# Fitting a nanobody to an EthD family reductase

A protein surface made of helix and loop poses a mixed chemical problem. Nonpolar side chains lie beside polar groups that are already satisfied by water, and a binder must match their shape while paying for the water it displaces. Here that surface belonged to a bacterial EthD family reductase, and the binder was a nanobody. All structures and changes in binding were computed, and none was measured in the lab.

The target sequence was: MYKVIFMLKFRKDITPDYARKEWLGSHGALALTIPGLRRYVQNHWMAPAEGHEQVYDGSLELFFDSEEAFKTSFASPEGTAMLKDDLRLFDRSMTPAYVGGVVEEHVMLEGNIHAGTKEVYV

The starting nanobody was: EVQLVESGGGLVQPGGSLRLSCAASGGTSSDYLMGWFRQAPGKEREFVAAILLSIGGPAYADSVKGRFTISADNSKNTAYLQMNSLKPEDTAVYYCAKRTRDGNDDWGQGTLVTVSS

Here is the predicted structure of the unmutated complex.
Amino acid sequence: MYKVIFMLKFRKDITPDYARKEWLGSHGALALTIPGLRRYVQNHWMAPAEGHEQVYDGSLELFFDSEEAFKTSFASPEGTAMLKDDLRLFDRSMTPAYVGGVVEEHVMLEGNIHAGTKEVYV
Amino acid sequence: EVQLVESGGGLVQPGGSLRLSCAASGGTSSDYLMGWFRQAPGKEREFVAAILLSIGGPAYADSVKGRFTISADNSKNTAYLQMNSLKPEDTAVYYCAKRTRDGNDDWGQGTLVTVSS
Repeated sequence: MYKVIFMLKFRKDITPDYARKEWLGSHGALALTIPGLRRYVQNHWMAPAEGHEQVYDGSLELFFDSEEAFKTSFASPEGTAMLKDDLRLFDRSMTPAYVGGVVEEHVMLEGNIHAGTKEVYV
Repeated sequence: EVQLVESGGGLVQPGGSLRLSCAASGGTSSDYLMGWFRQAPGKEREFVAAILLSIGGPAYADSVKGRFTISADNSKNTAYLQMNSLKPEDTAVYYCAKRTRDGNDDWGQGTLVTVSS
């Protein structure tokens, strides 16, 4: 299993509410059509605590069988369409901030995992 | 097991309209995404349109934006594809597909759409 993490910044000329709605809705539906995608998680970040700066507005986790499956998926017509749709919602100078494949994932406490704060960005 | 049955295909002249329907028998609360794909002779299957069942937010391939409209009626377990301003390049077998949150896909048998004078 190959996990890819991106960090996402919304365009400044659209409202965050519009961006979140479109990301979850039309963009999410489009992203779910890319070949080889095994799992897809959108992390919609809360406003930062007072005194902290937030550079990105969210993160995205995608899961494939391999790095080759990921590259093939993103090069597909559906992947190209998904990446083109990024222009509607995301600041292209910062997004996607590709992190690459996960080196190791350590679950240090299983805990009570409901809606989700399953965070990890690199 | 979910069965998907497409209907509404046929022969139509360029500029005409057709409405495809996809009726799902059986289903679960984990049903999540419905969509339409198409395959022309000698070509790879390509994405046409998809919609999230609980959230909304339709998505379209660039080649059909503005001409096709996807919708769903969850009370009837049915998805629709309204196809307007049809072109010869839209000629294909159209497949309905449904995906659960667990990533299980179900496909229909396809319905032929022919756009020709």

Numbering ran sequentially along each chain, following no antibody convention. A script chose the swaps and applied them to the baseline, the best design so far.

## Candidate 1

Aspartate 31 to threonine, leucine 52 to isoleucine and proline 58 to alanine, in the binder's CDR1 and CDR2 loops, strengthened predicted binding. Leu52 had rested against target Gly25 and Ala29, whereas Ile52 met Ala29 and Leu32, plausibly a better nonpolar match. Ala58 lost proline's backbone hydrogen bond to target Ser26 and only grazed the helix, while binder Leu33 left target Ala29. Position 31 had no steady contact either way. No single swap could be credited, and all three were kept.

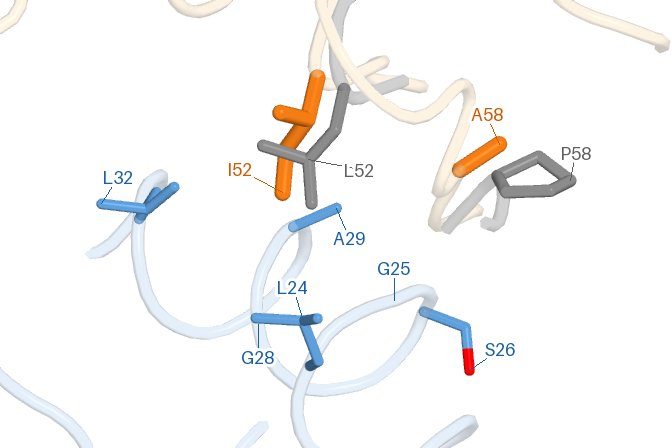
Leucine 52 to isoleucine and proline 58 to alanine near target Gly25, Ser26, Ala29 and Leu32, with old side chains gray, new ones orange and target residues blue. Each close-up shows one of several predicted models, with close polar atoms joined by dashes; some don't hold up in repeat predictions, and the text doesn't count them.

## Candidate 2

Serine 30 to arginine left predicted binding about unchanged. Neither side chain at this CDR1 position held on to the target, so the added charge apparently found no partner. The baseline stood.

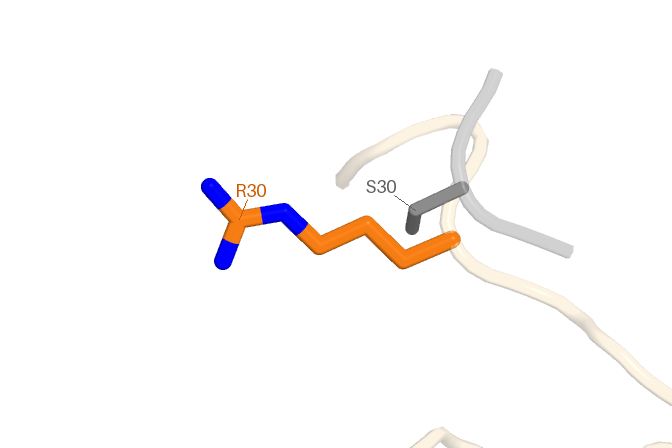
Serine 30 to arginine, with no target residue close enough to draw.

## Candidate 3

With alanine 58 to leucine, the modelled complex weakened greatly. Alanine had brushed target Ser26 and Ala29, but the leucine variant could not be placed reliably and was dropped. The larger side chain may have lacked room beside the helix.

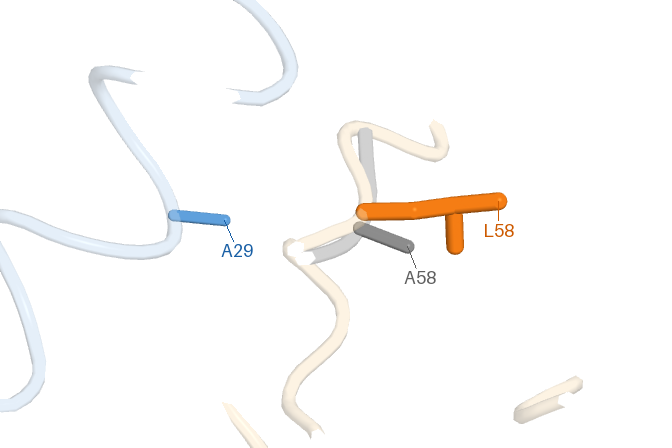
Alanine 58 to leucine beside target Ala29.

## Candidate 4

Across the binder's three CDRs, tyrosine 32 to aspartate, alanine 59 to isoleucine and arginine 99 to tyrosine sharply weakened predicted binding. Tyr32 had leaned on target Leu32, Ala59 had sat against target Ala29 and Leu30, and Arg99 had hydrogen-bonded to the backbone of Leu32. No dependable arrangement remained, so added charge, added bulk and the loss of arginine could not be disentangled. None was kept.

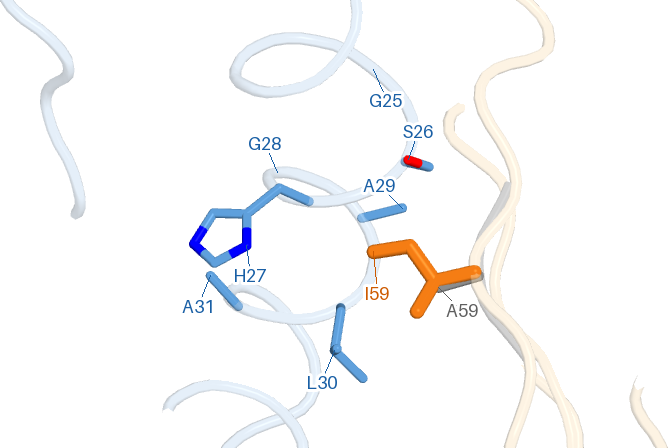
Alanine 59 to isoleucine, laid onto the earlier design's pose, near target Ser26, Ala29 and Leu30.

## Candidate 5

Glycine 57 to alanine weakened predicted binding. This CDR2 glycine had skimmed target Gly25, Ser26 and Ala29, and one extra methyl group left the binder's placement uncertain. Perhaps space was tight, or the loop needed a backbone shape that favors glycine. Gly57 stayed.

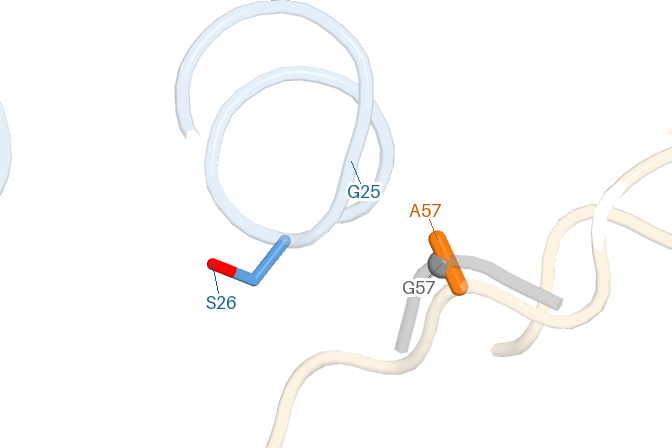
Glycine 57 to alanine beside target Gly25 and Ser26.

## Candidate 6

Owing to aspartate 105 to tyrosine, the modelled complex strengthened. The CDR3 aspartate had lacked a steady partner, whereas tyrosine hydrogen-bonded to the backbone of target Thr33. Binder Arg99 added bonds to the backbone of target Ile34 and Leu37, suggesting that CDR3 had settled better against that loop. Binder Leu33 regained target Ala29, although binder Tyr32 left target Leu32. This became the baseline.

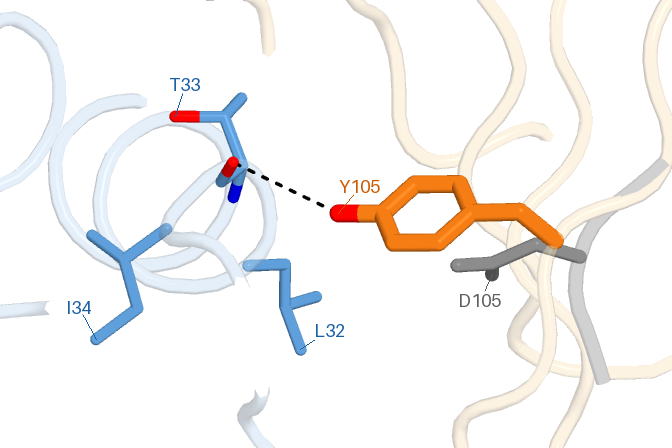
Aspartate 105 to tyrosine near target Leu32, Thr33 and Ile34.

## Candidate 7

In the binder's CDR3, aspartate 102 to asparagine left predicted binding much as it was. Both residues only grazed target Arg38, so the negative charge probably contributed little. The swap was not kept.

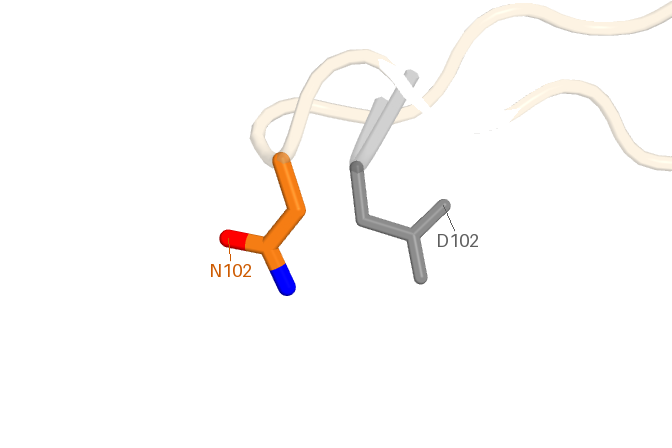
Aspartate 102 to asparagine, with no target residue near enough to appear.

## Candidate 8

Glycine 57 to methionine, alanine 58 to threonine and arginine 99 to methionine greatly weakened predicted binding. The two small residues had lain lightly against target Gly25, Ser26 and Ala29. Arg99 had bonded to the backbone of target Leu32, Ile34 and Leu37, which a methionine side chain cannot do. Crowding and lost bonds were both plausible causes, but no trustworthy structure emerged, and the baseline stood.

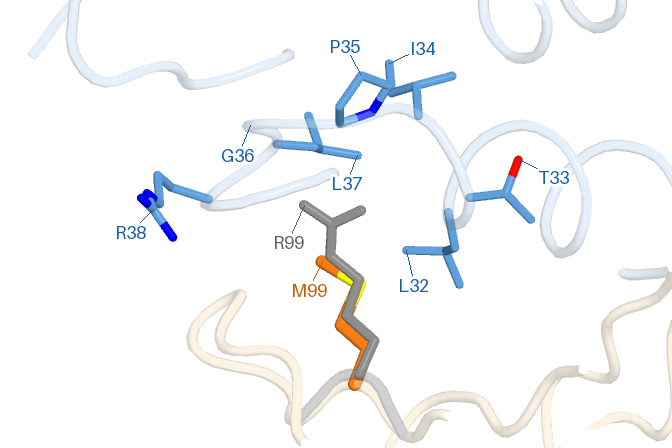
Arginine 99 to methionine, laid onto the earlier design's pose, near target Leu32, Ile34 and Leu37.

## Candidate 9

With alanine 59 to valine, aspartate 102 to glutamate and tyrosine 105 to methionine, the modelled complex weakened. Val59 still met target Ala29 and Leu30, and Glu102 still grazed target Arg38, but Met105 traded the bond to target Thr33 for packing against Leu32.

The binder also shifted. Its Leu33, Phe37 and Ala50 gained contacts, while its Phe47 left target Glu78, its Ile52 left target Leu32, and its Asp62 lost a salt bridge to target Lys84. The new packing apparently did not compensate, and the swaps were discarded.

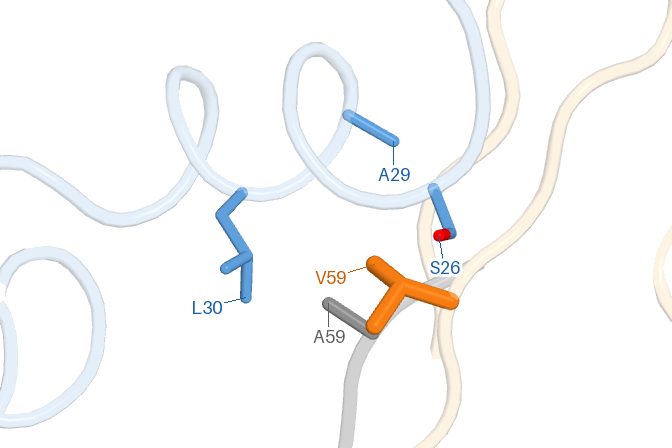
Alanine 59 to valine near target Ser26, Ala29 and Leu30.

## Candidate 10

Tyrosine 32 to valine strengthened predicted binding. The tyrosine had by then no steady contact, and valine only brushed target Leu32. Elsewhere, binder Phe47 exchanged target Glu78 for Leu30, Ile52 gained target Gly28, and Tyr105 packed against target Thr33. Removing an idle ring may have let the other side chains seat better. Val32 joined the baseline.

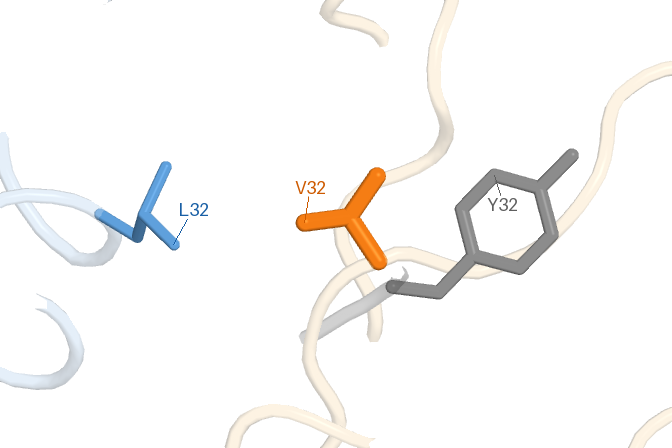
Tyrosine 32 to valine beside target Leu32.

## Candidate 11

Owing to isoleucine 52 to threonine, the modelled complex weakened. Isoleucine had covered target Gly28, Ala29 and Leu32, while threonine scarcely reached Ala29. Both branch at the beta carbon, so this patch seemed to need nonpolar bulk beyond the branch itself. Ile52 stayed.

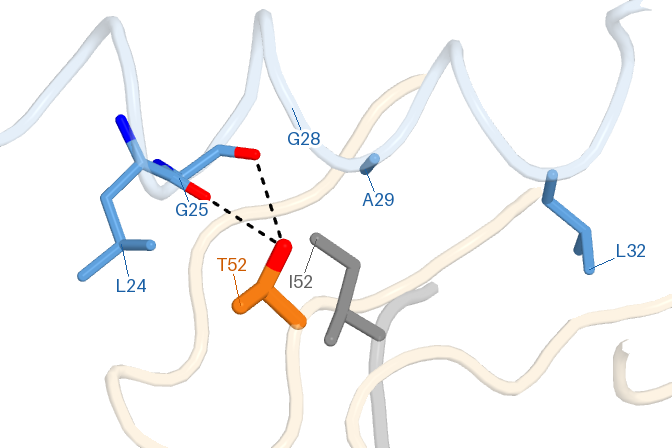
Isoleucine 52 to threonine near target Gly28, Ala29 and Leu32.

## Candidate 12

In the binder's CDR1 and CDR3, serine 30 to arginine, aspartate 102 to asparagine and tyrosine 105 to leucine weakened predicted binding. Tyrosine had pressed against target Thr33, but leucine only skimmed Thr33 and Pro35. Binder Ile52 gained target Val122 and binder Arg101 formed a salt bridge with target Glu119, without rescuing the candidate. The first two swaps had each been neutral on earlier baselines, making the lost ring the likeliest cause. None was kept.

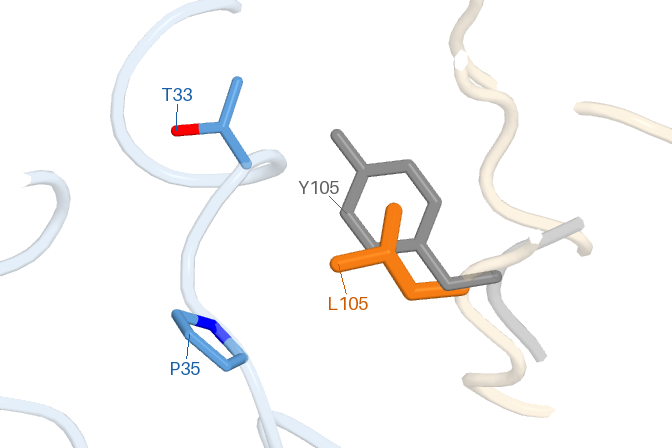
Tyrosine 105 to leucine near target Thr33 and Pro35.

## Candidate 13

Isoleucine 52 to leucine, alanine 58 to proline and tyrosine 105 to aspartate, all reversions, greatly weakened predicted binding. Leu52 gave up target Gly28 and Leu32 for Gly25, Pro58 grazed only target Ser26, and Asp105 lost target Thr33. Binder Arg99 also lost its bond to target Leu37. These losses seemed to outweigh a new backbone hydrogen bond between binder Gly57 and target Ser26. The baseline stood.

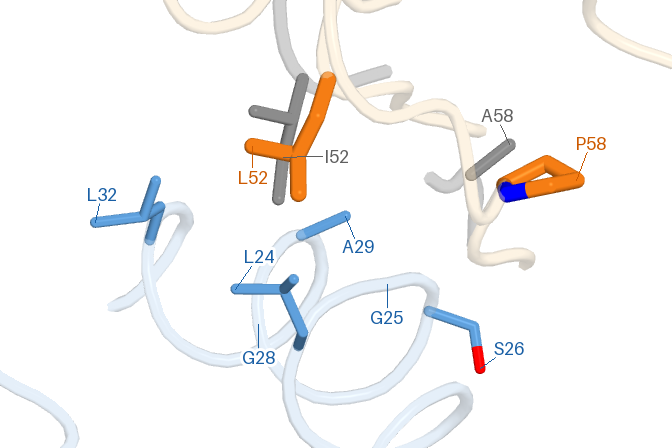
Isoleucine 52 to leucine and alanine 58 to proline near target Gly25, Ser26, Gly28, Ala29 and Leu32.

## Candidate 14

After asparagine 104 to aspartate, the modelled complex held about as before. The CDR3 asparagine had no steady partner, and aspartate formed a salt bridge with target Arg38. Such a pair can cost as much in lost hydration as it returns, which may explain the result. The swap was not kept.

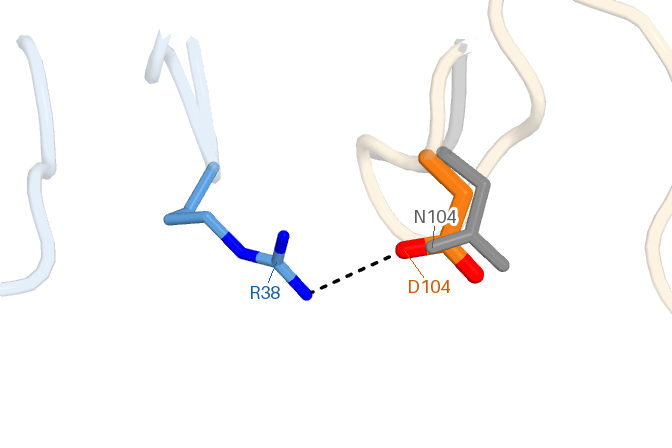
Asparagine 104 to aspartate beside target Arg38.

## Candidate 15

In the binder's CDR3, threonine 100 to serine, aspartate 102 to asparagine and asparagine 104 to aspartate strengthened predicted binding. The contacts did not explain why. Positions 100 and 104 had no steady partner before or after, and position 102 still grazed target Arg38. The latter two swaps had been neutral separately, but Ser100 was never tested alone, so a joint effect remained possible. All three were kept.

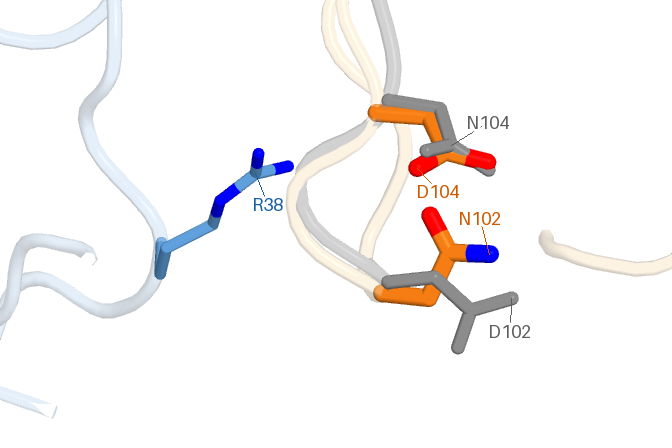
Aspartate 102 to asparagine and asparagine 104 to aspartate near target Arg38.

## Candidate 16

Glycine 57 to glutamate, alanine 58 to tyrosine and arginine 99 to glutamine sharply weakened predicted binding. Large side chains replaced small ones that had brushed target Gly25, Ser26 and Ala29. Glutamine, shorter and uncharged, probably could not reproduce arginine's bonds to the backbone of target Leu32, Ile34 and Leu37. With no reliable placement the causes stayed unresolved, and the candidate was dropped.

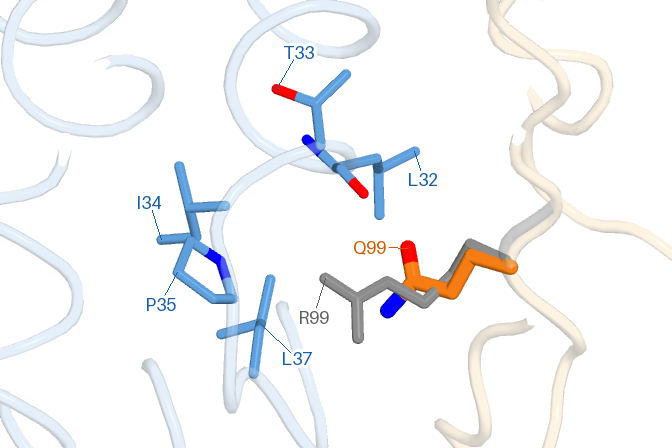
Arginine 99 to glutamine near target Leu32, Ile34 and Leu37.

## Candidate 17

With leucine 33 to isoleucine, alanine 59 to glutamate and aspartate 104 to tryptophan, the modelled complex weakened greatly. Leu33 had rested on target Ala29 and Leu32, and Ala59 on target Ser26 and Leu30, while Asp104 had been free. Forcing a charge against the helix was a plausible cause, but no convincing structure emerged and no swap was isolated. The baseline stood.

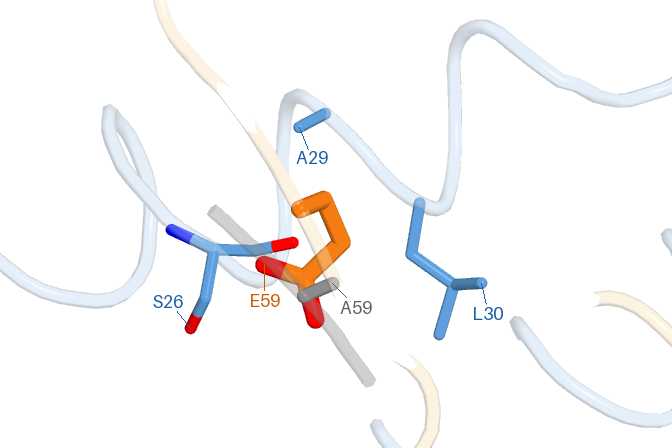
Alanine 59 to glutamate near target Ser26, Ala29 and Leu30.

## What the predictions favored

Candidate 15 was the best design, with far better predicted binding than the start and a confidently modelled interface. It carried Thr31, Val32, Ile52, Ala58, Ser100, Asn102, Asp104 and Tyr105.

Its sequence was: EVQLVESGGGLVQPGGSLRLSCAASGGTSSTVLMGWFRQAPGKEREFVAAIILSIGGAAYADSVKGRFTISADNSKNTAYLQMNSLKPEDTAVYYCAKRSRNGDYDWGQGTLVTVSS

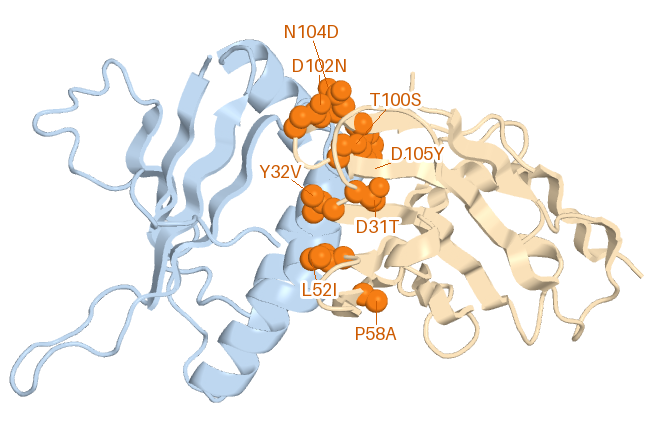
The whole final complex, with the target pale blue, the binder pale orange and side chains that differ from the start as orange spheres.

The predictions favored nonpolar cover for the target helix from Leu24 to Thr33, supplied by binder Leu33, Phe47, Ile52 and Ile55. They also favored arginine at binder position 99, donating hydrogen bonds to the backbone where that helix became a loop, and tyrosine at 105 against target Thr33. A compact valine suited binder position 32, which finally rested on target Val122. Binder Phe37 and Arg45 met target Glu78, and binder Arg101 met target Tyr121, though none of these was varied.

The predictions argued against a smaller polar residue at binder position 52, and against enlarging Gly57 or putting leucine at 58. On the evidence of combined swaps only, they also disfavored bulk or charge at 59 and the loss of Arg99 or Tyr105. Overall, the modelled site preferred small residues where CDR2 passed the helix, nonpolar packing beside them, and hydrogen bond donors facing its exposed backbone.